Student: The target is PTS fructose transporter subunit IIB: MKLVVVTACLAGVAHSKMVAAALKKEAEARGHECFTEMQGGYNMTDRLSKDVCQAADVVIFAHAIAVANADRFNGKPIIKVPIDKAIRNIPALMDKAEEVYAQQQK

The starting nanobody, numbered sequentially along its chain, is: QVQLVESGGGLVQAGGSLRLSCAASGFTFDTYRTAWFRRAPGKEREFVAAIIGRNGVTFYTDSVKGRFTISRDHAKNTVSLQMNSLRPEDTAVYYCATRRLYQSEYYWGQGTRVTVSA

In silico complex, binder last:
Amino acid sequence: MKLVVVTACLAGVAHSKMVAAALKKEAEARGHECFTEMQGGYNMTDRLSKDVCQAADVVIFAHAIAVANADRFNGKPIIKVPIDKAIRNIPALMDKAEEVYAQQQK
Amino acid sequence: QVQLVESGGGLVQAGGSLRLSCAASGFTFDTYRTAWFRRAPGKEREFVAAIIGRNGVTFYTDSVKGRFTISRDHAKNTVSLQMNSLRPEDTAVYYCATRRLYQSEYYWGQGTRVTVSA
């Protein structure tokens, strides 16, 4: 499965970086490709290309603010979770992503 | 009580095939993520393949795609790993593991050894 994770937080909070890294690690440990993007604060990264976003099977928004340029994900299944809850629920969030993927294959 | 018992390990030459079996009890496949992991000598345990939930969707690590097939039999309560085109790099102890969906704890079998000779 190809997974895109976007974290979005106003402050340069370690949670944004920790959540992105933890979801990427969990996804790769399960045999998934995972691309991450961090928005807002000092941990902001460059935007993922529209091609990468449109190649995703499932998208996760782990956010405290609105995700910028969310139109890149039009037509993709998006799981939205508050960023402060994502860090405590990494395995469960990945289980949900896998279930969403399975539903798209029907 | 969840119990997992692996079998079917052994010695096989490169290019050969093996079928691992995992006898499962104490849970139903419909609400669990059941997977094979392996640990090569001197390395950490790594994911190999999984079969998940009621729909039985499968995932594989890249190095085994097209060579390994995970399957399950609800009547026998078993999960199997068909391993084809085996390579020396596939040499490891193979573990069956299961975890209830939306929970974090895996239950582990004791493992079965696979040795692939050149």

Tutor: All structures and binding changes here are computed predictions, not observations.

Student: How's binding affected by R33D in the binder?

Tutor: Very negatively, the model predicts. Arg33 in CDR1 lies against target Arg30 and forms a salt bridge with target Glu98. The variant has no reliable pose, plausibly because aspartate repels that glutamate.

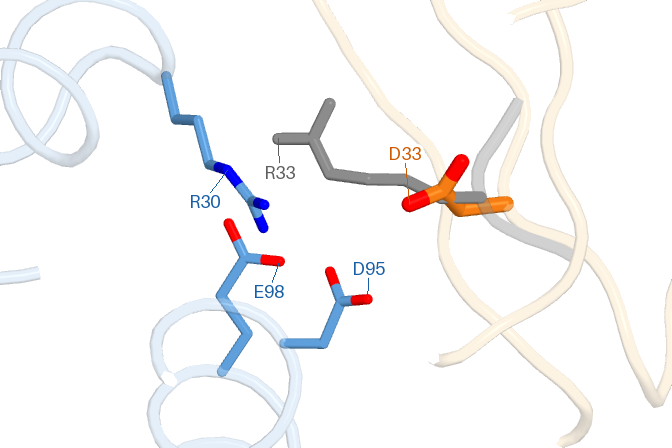
R33D overlaid on the parent pose, with the old side chain gray, the new one orange, and target Arg30, Asp95 and Glu98 blue. These views use one predicted model apiece and draw its polar contacts as dashes; only those that persist from model to model count as bonds in the text.

Student: True or false: F59H would cost the binder some binding.

Tutor: True, the predicted loss is large. Phe59 in CDR2 nestles against target His32, Glu98 and Tyr101. With histidine the binder cannot be placed confidently, suggesting that a smaller, more polar ring suits this patch poorly.

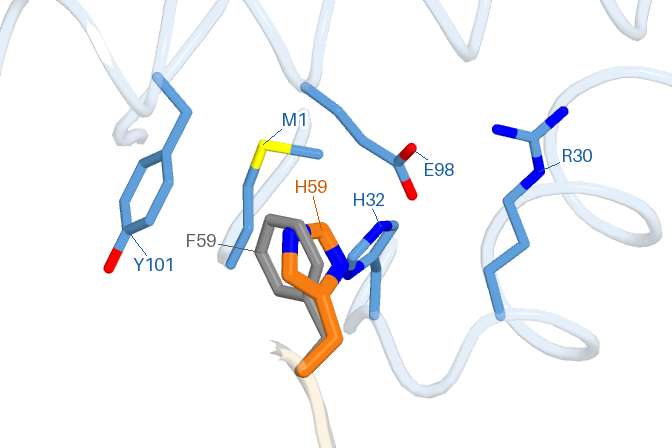
F59H overlaid on the parent pose, near target His32, Glu98 and Tyr101.

Student: Imagine a variant differing from the parent sequence only by N55R. How would its affinity compare?

Tutor: Predicted affinity is higher, so N55R is kept. Asn55 in CDR2 only grazes target Lys106, whereas the longer arginine rests on target Ala102 and Gln103. Binder Leu101 also gains contact with target Asp95.

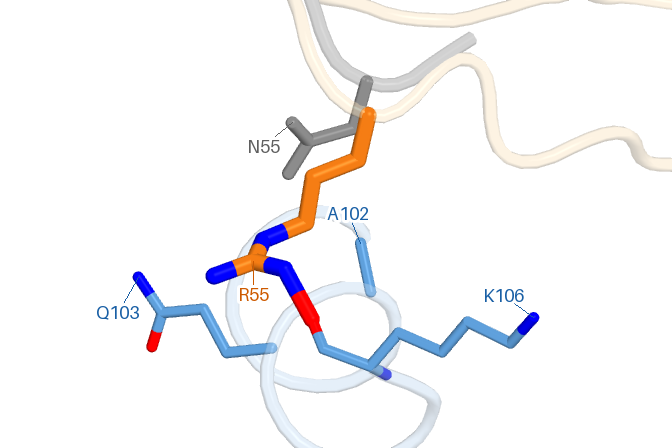
N55R with target Ala102, Gln103 and Lys106.

Student: What does R33K do to binding?

Tutor: It is predicted to weaken it greatly. Lysine keeps the charge, yet no dependable pose emerges. Arginine's flat guanidinium group may be needed to lie against target Arg30 while pairing with target Glu98.

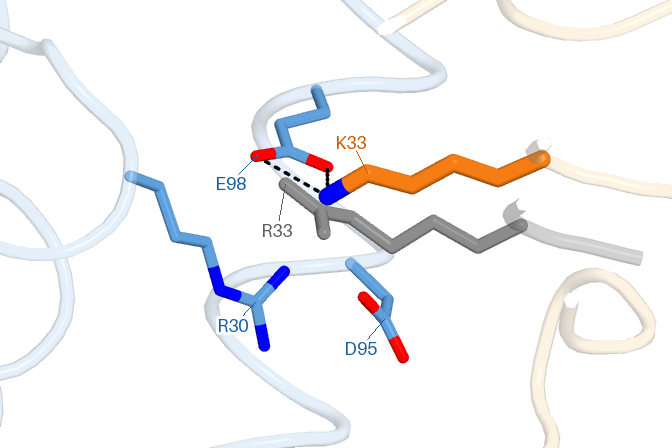
R33K with target Arg30, Asp95 and Glu98.

Student: True or false: F59T would weaken binding.

Tutor: True, severely in the model, and the pose becomes uncertain. Threonine is probably too short to cover target Met1, His32, Glu98 and Tyr101 as phenylalanine does in the parent sequence.

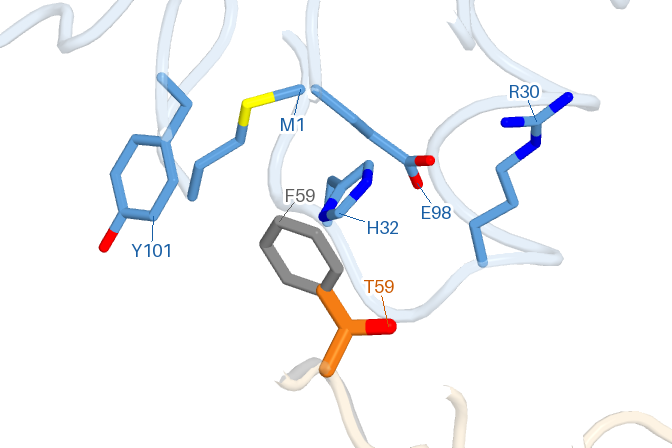
F59T overlaid on the parent pose, near target Met1, His32, Glu98 and Tyr101.

Student: Suppose the only mutation is F59Y. How does affinity compare?

Tutor: It is expected to be far lower, with no trustworthy pose. Tyrosine adds just a hydroxyl, so the site by target His32 and Tyr101 may lack room or a partner for it.

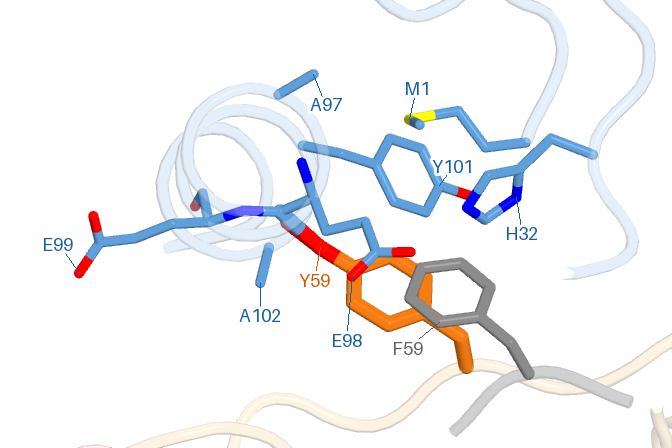
F59Y with target His32, Glu98 and Tyr101.

Student: How's binding affected by R33E?

Tutor: Predicted binding falls sharply, and the model settles on no clear arrangement. Like aspartate, glutamate would put a negative charge where arginine pairs with target Glu98.

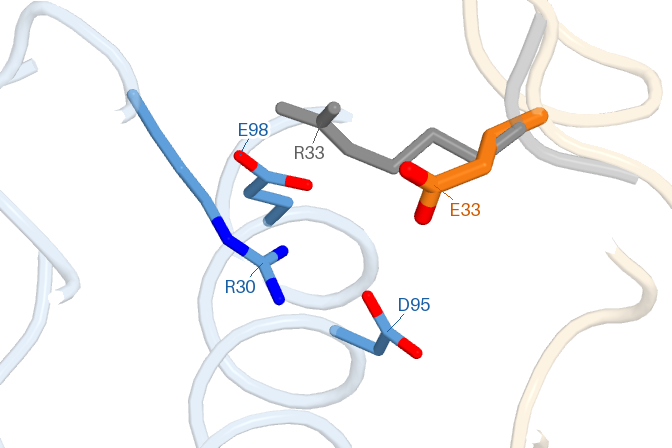
R33E overlaid on the parent pose, near target Arg30, Asp95 and Glu98.

Student: True or false: L101D would cost some binding.

Tutor: True, a great deal by prediction. Leu101 in CDR3 leans on target Asp95. An aspartate there probably repels that acid, which could explain why the variant has no convincing pose.

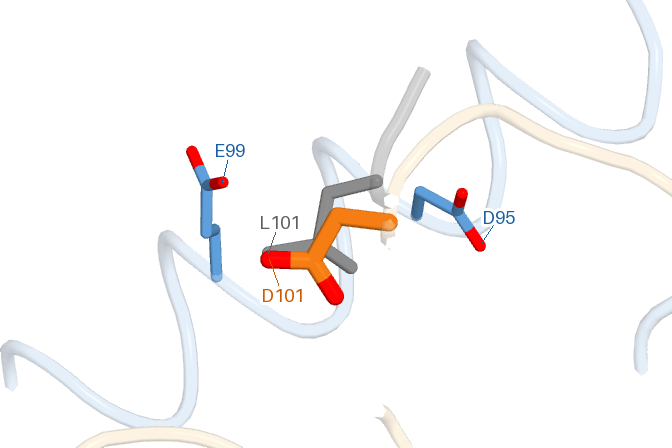
L101D with target Asp95 and Glu99.

Student: Picture the parent sequence with just Y102F. Where does affinity stand?

Tutor: Lower, as computed. This CDR3 residue keeps its packing against target Ala92, Asp95 and Lys96, and its backbone hydrogen bond to Asp95. However, binder Arg55 loses target Gln103, and binder Leu101 loses target Asp95, so the hydroxyl may matter indirectly.

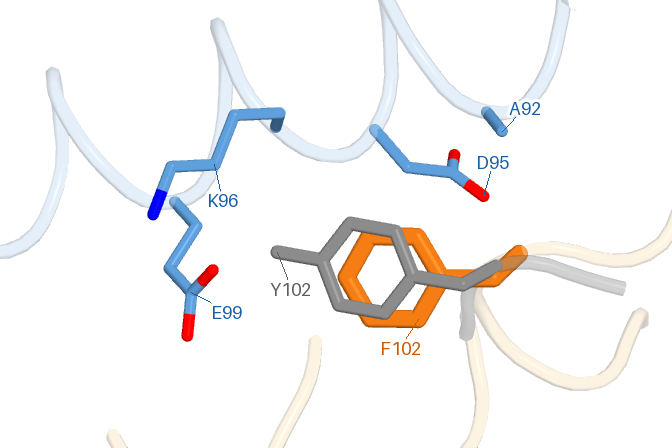
Y102F with target Ala92, Asp95, Lys96 and Glu99.

Student: How's binding affected by R54S?

Tutor: It isn't, really, in the prediction. Neither side chain at this CDR2 position makes lasting contact with the target. The parent sequence keeps Arg54.

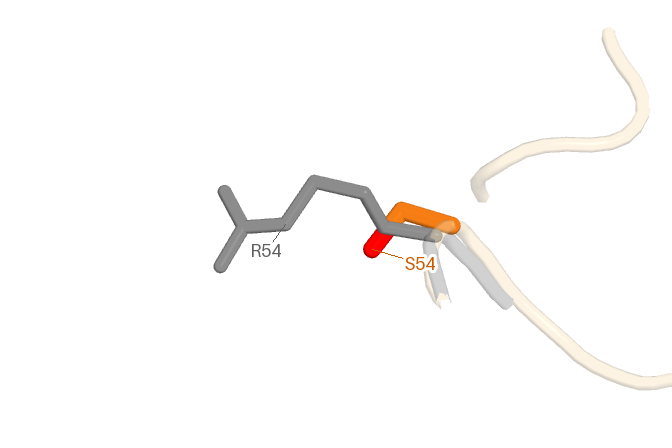
R54S, with no target residue near enough to draw.

Student: True or false: I52V would lose some binding.

Tutor: False; predicted binding rises greatly, and I52V joins the parent sequence. Ile52 in CDR2 presses on target Glu98, while valine hardly reaches it. Trimming may ease crowding around that glutamate, though the contacts alone don't explain the gain.

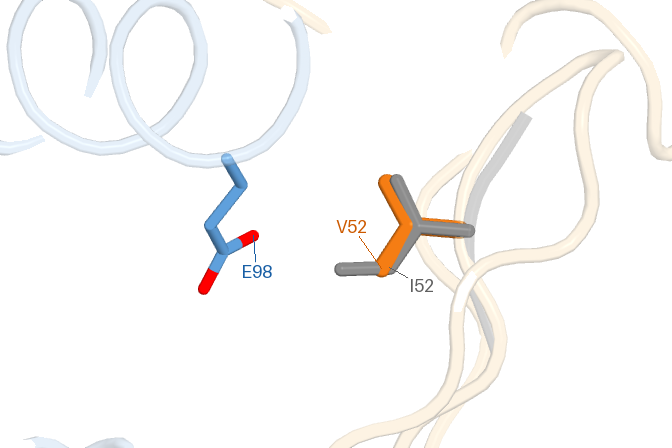
I52V with target Glu98.

Student: Imagine adding only R55L. How would affinity compare?

Tutor: Modelled affinity is comparable, and binder Arg55 stays. Leucine also covers target Ala102 and Gln103, without putting a positive charge near target Lys106. Packing seems to matter more here than charge.

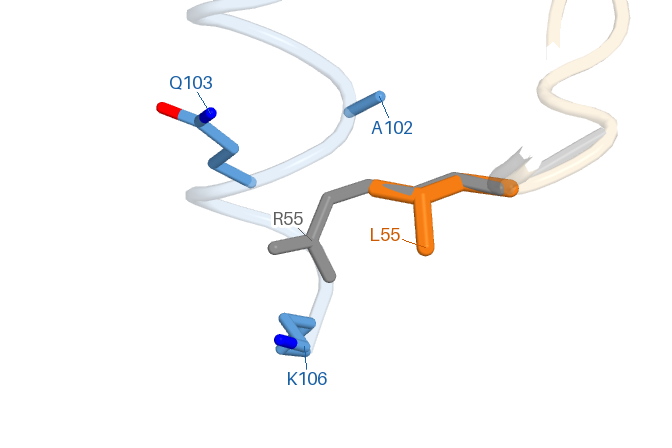
R55L with target Ala102, Gln103 and Lys106.

Student: How does Y102A affect binding?

Tutor: Very negatively, by prediction. The backbone hydrogen bond to target Asp95 survives, but the ring's packing against target Ala92, Asp95 and Lys96 disappears, as does the hydrogen bond tyrosine currently makes to target Glu99. The backbone alone appears insufficient.

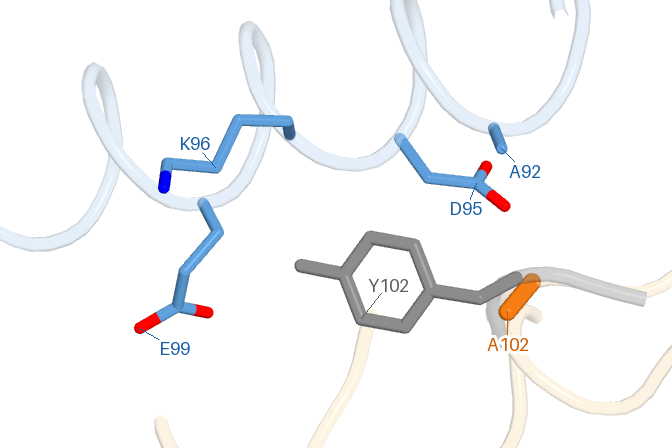
Y102A with target Ala92, Asp95, Lys96 and Glu99.

Student: True or false: R99K would reduce binding.

Tutor: False; the variant gains predicted binding, so R99K is carried forward. Either residue at this CDR3 position forms a salt bridge with target Asp95 and sits near the like charge of target Arg30. The unchanged contacts leave the improvement unexplained.

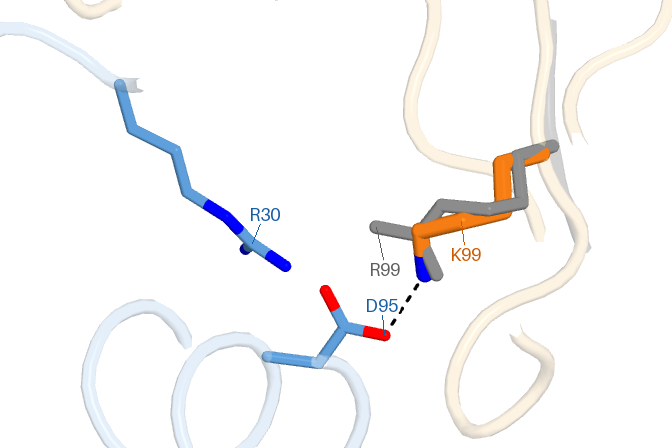
R99K with target Arg30 and Asp95.

Student: If a variant differs only by T31D, how does its affinity compare?

Tutor: It is predicted to be roughly unchanged, so binder Thr31 remains. Neither residue at this CDR1 position steadily touches the target. Elsewhere, target Glu99 gains a salt bridge with binder Arg55 and loses its hydrogen bond with binder Tyr102, perhaps an even trade.

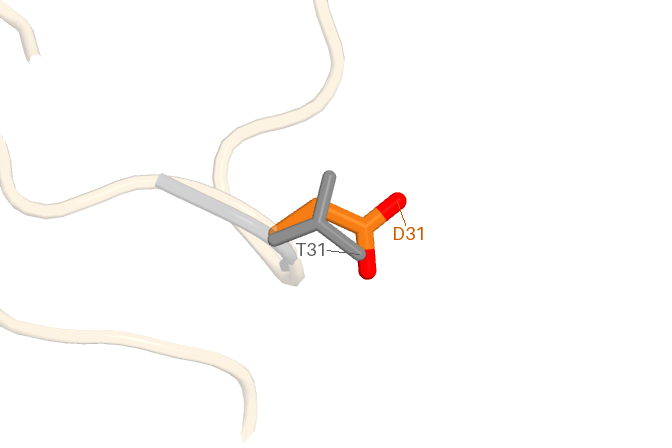
T31D, with no target residue near enough to draw.

Student: What happens to binding with V57Y?

Tutor: It drops steeply in the model. Val57 in CDR2 fits against target Tyr101 and Ala102. Tyrosine still touches Ala102 and hydrogen-bonds to its backbone, but loses Tyr101, while binder Arg55 comes off target Ala102 and Gln103. The bulky ring probably disrupts more than it adds.

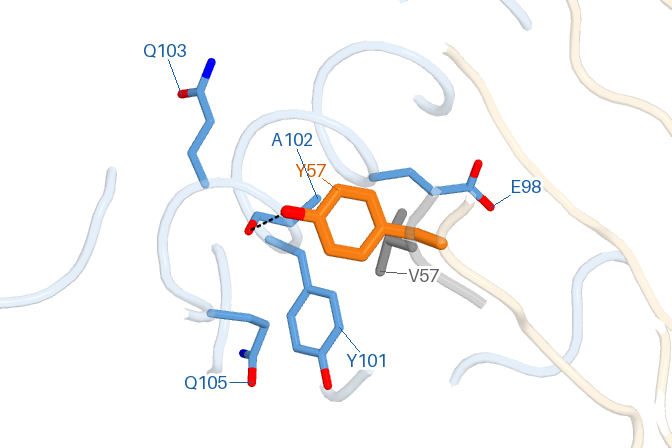
V57Y with target Tyr101, Ala102 and Gln103.

Student: True or false: F59M would cost some binding.

Tutor: True, the computed loss is large. Methionine still reaches target His32, Glu98 and Tyr101, so the contacts don't show why. A flexible chain may fill the site less well than a rigid, flat ring.

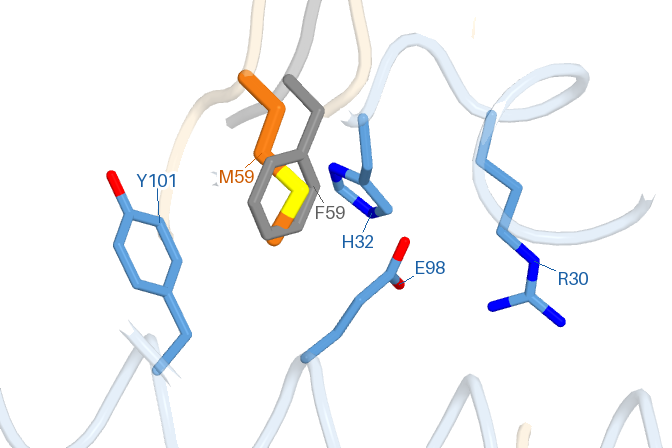
F59M with target His32, Glu98 and Tyr101.

Student: Imagine R33K again, now that the parent sequence includes I52V/R99K. How would affinity compare?

Tutor: Predicted affinity is far lower. Lysine forms salt bridges with target Asp95 and Glu98 but no longer packs against target Arg30, and the pose shifts. Binder Val52 picks up target Glu99 and Ala102, while binder Arg55 trades target Ala102 and Gln103 for Lys106. The extra salt bridge apparently cannot replace arginine's fit.

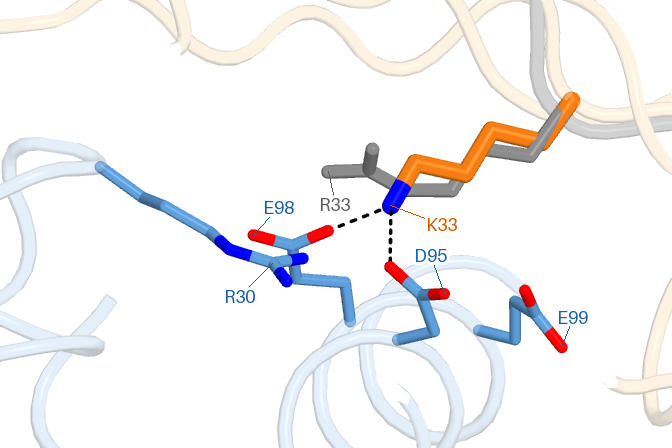
R33K with the parent binder overlaid on the new pose, near target Arg30, Asp95 and Glu98.

Student: Which design is best overall?

Tutor: I52V/N55R/R99K, predicted to bind far better than the start and with a confidently modelled interface: QVQLVESGGGLVQAGGSLRLSCAASGFTFDTYRTAWFRRAPGKEREFVAAIVGRRGVTFYTDSVKGRFTISRDHAKNTVSLQMNSLRPEDTAVYYCATKRLYQSEYYWGQGTRVTVSA

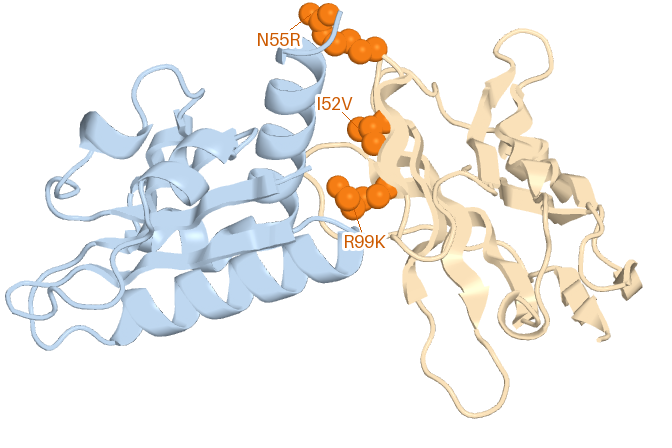
The final complex, with the target pale blue, the binder pale orange and the I52V/N55R/R99K side chains as orange spheres.

Student: What does this target want from a binder?

Tutor: The predictions favor positive side chains facing its acidic helix: binder Arg33 for target Glu98, and binder Lys99, in preference to arginine, for target Asp95. They also favor particular rings: binder Phe59 against target His32, Glu98 and Tyr101, and binder Tyr102 across target Ala92, Asp95 and Lys96. Framework Phe47 covers target Ala29 through Gly31, though no variant tests it.

Elsewhere on the binder, they favor compact valines at 52 and 57, and enough reach at 55, from arginine or leucine, to meet target Ala102 and Gln103. Binder positions 31 and 54 tolerate the mutations tried. The predictions argue against acids at binder positions 33 and 101, a bulky ring at 57, and even close substitutes for its Arg33, Phe59 and Tyr102.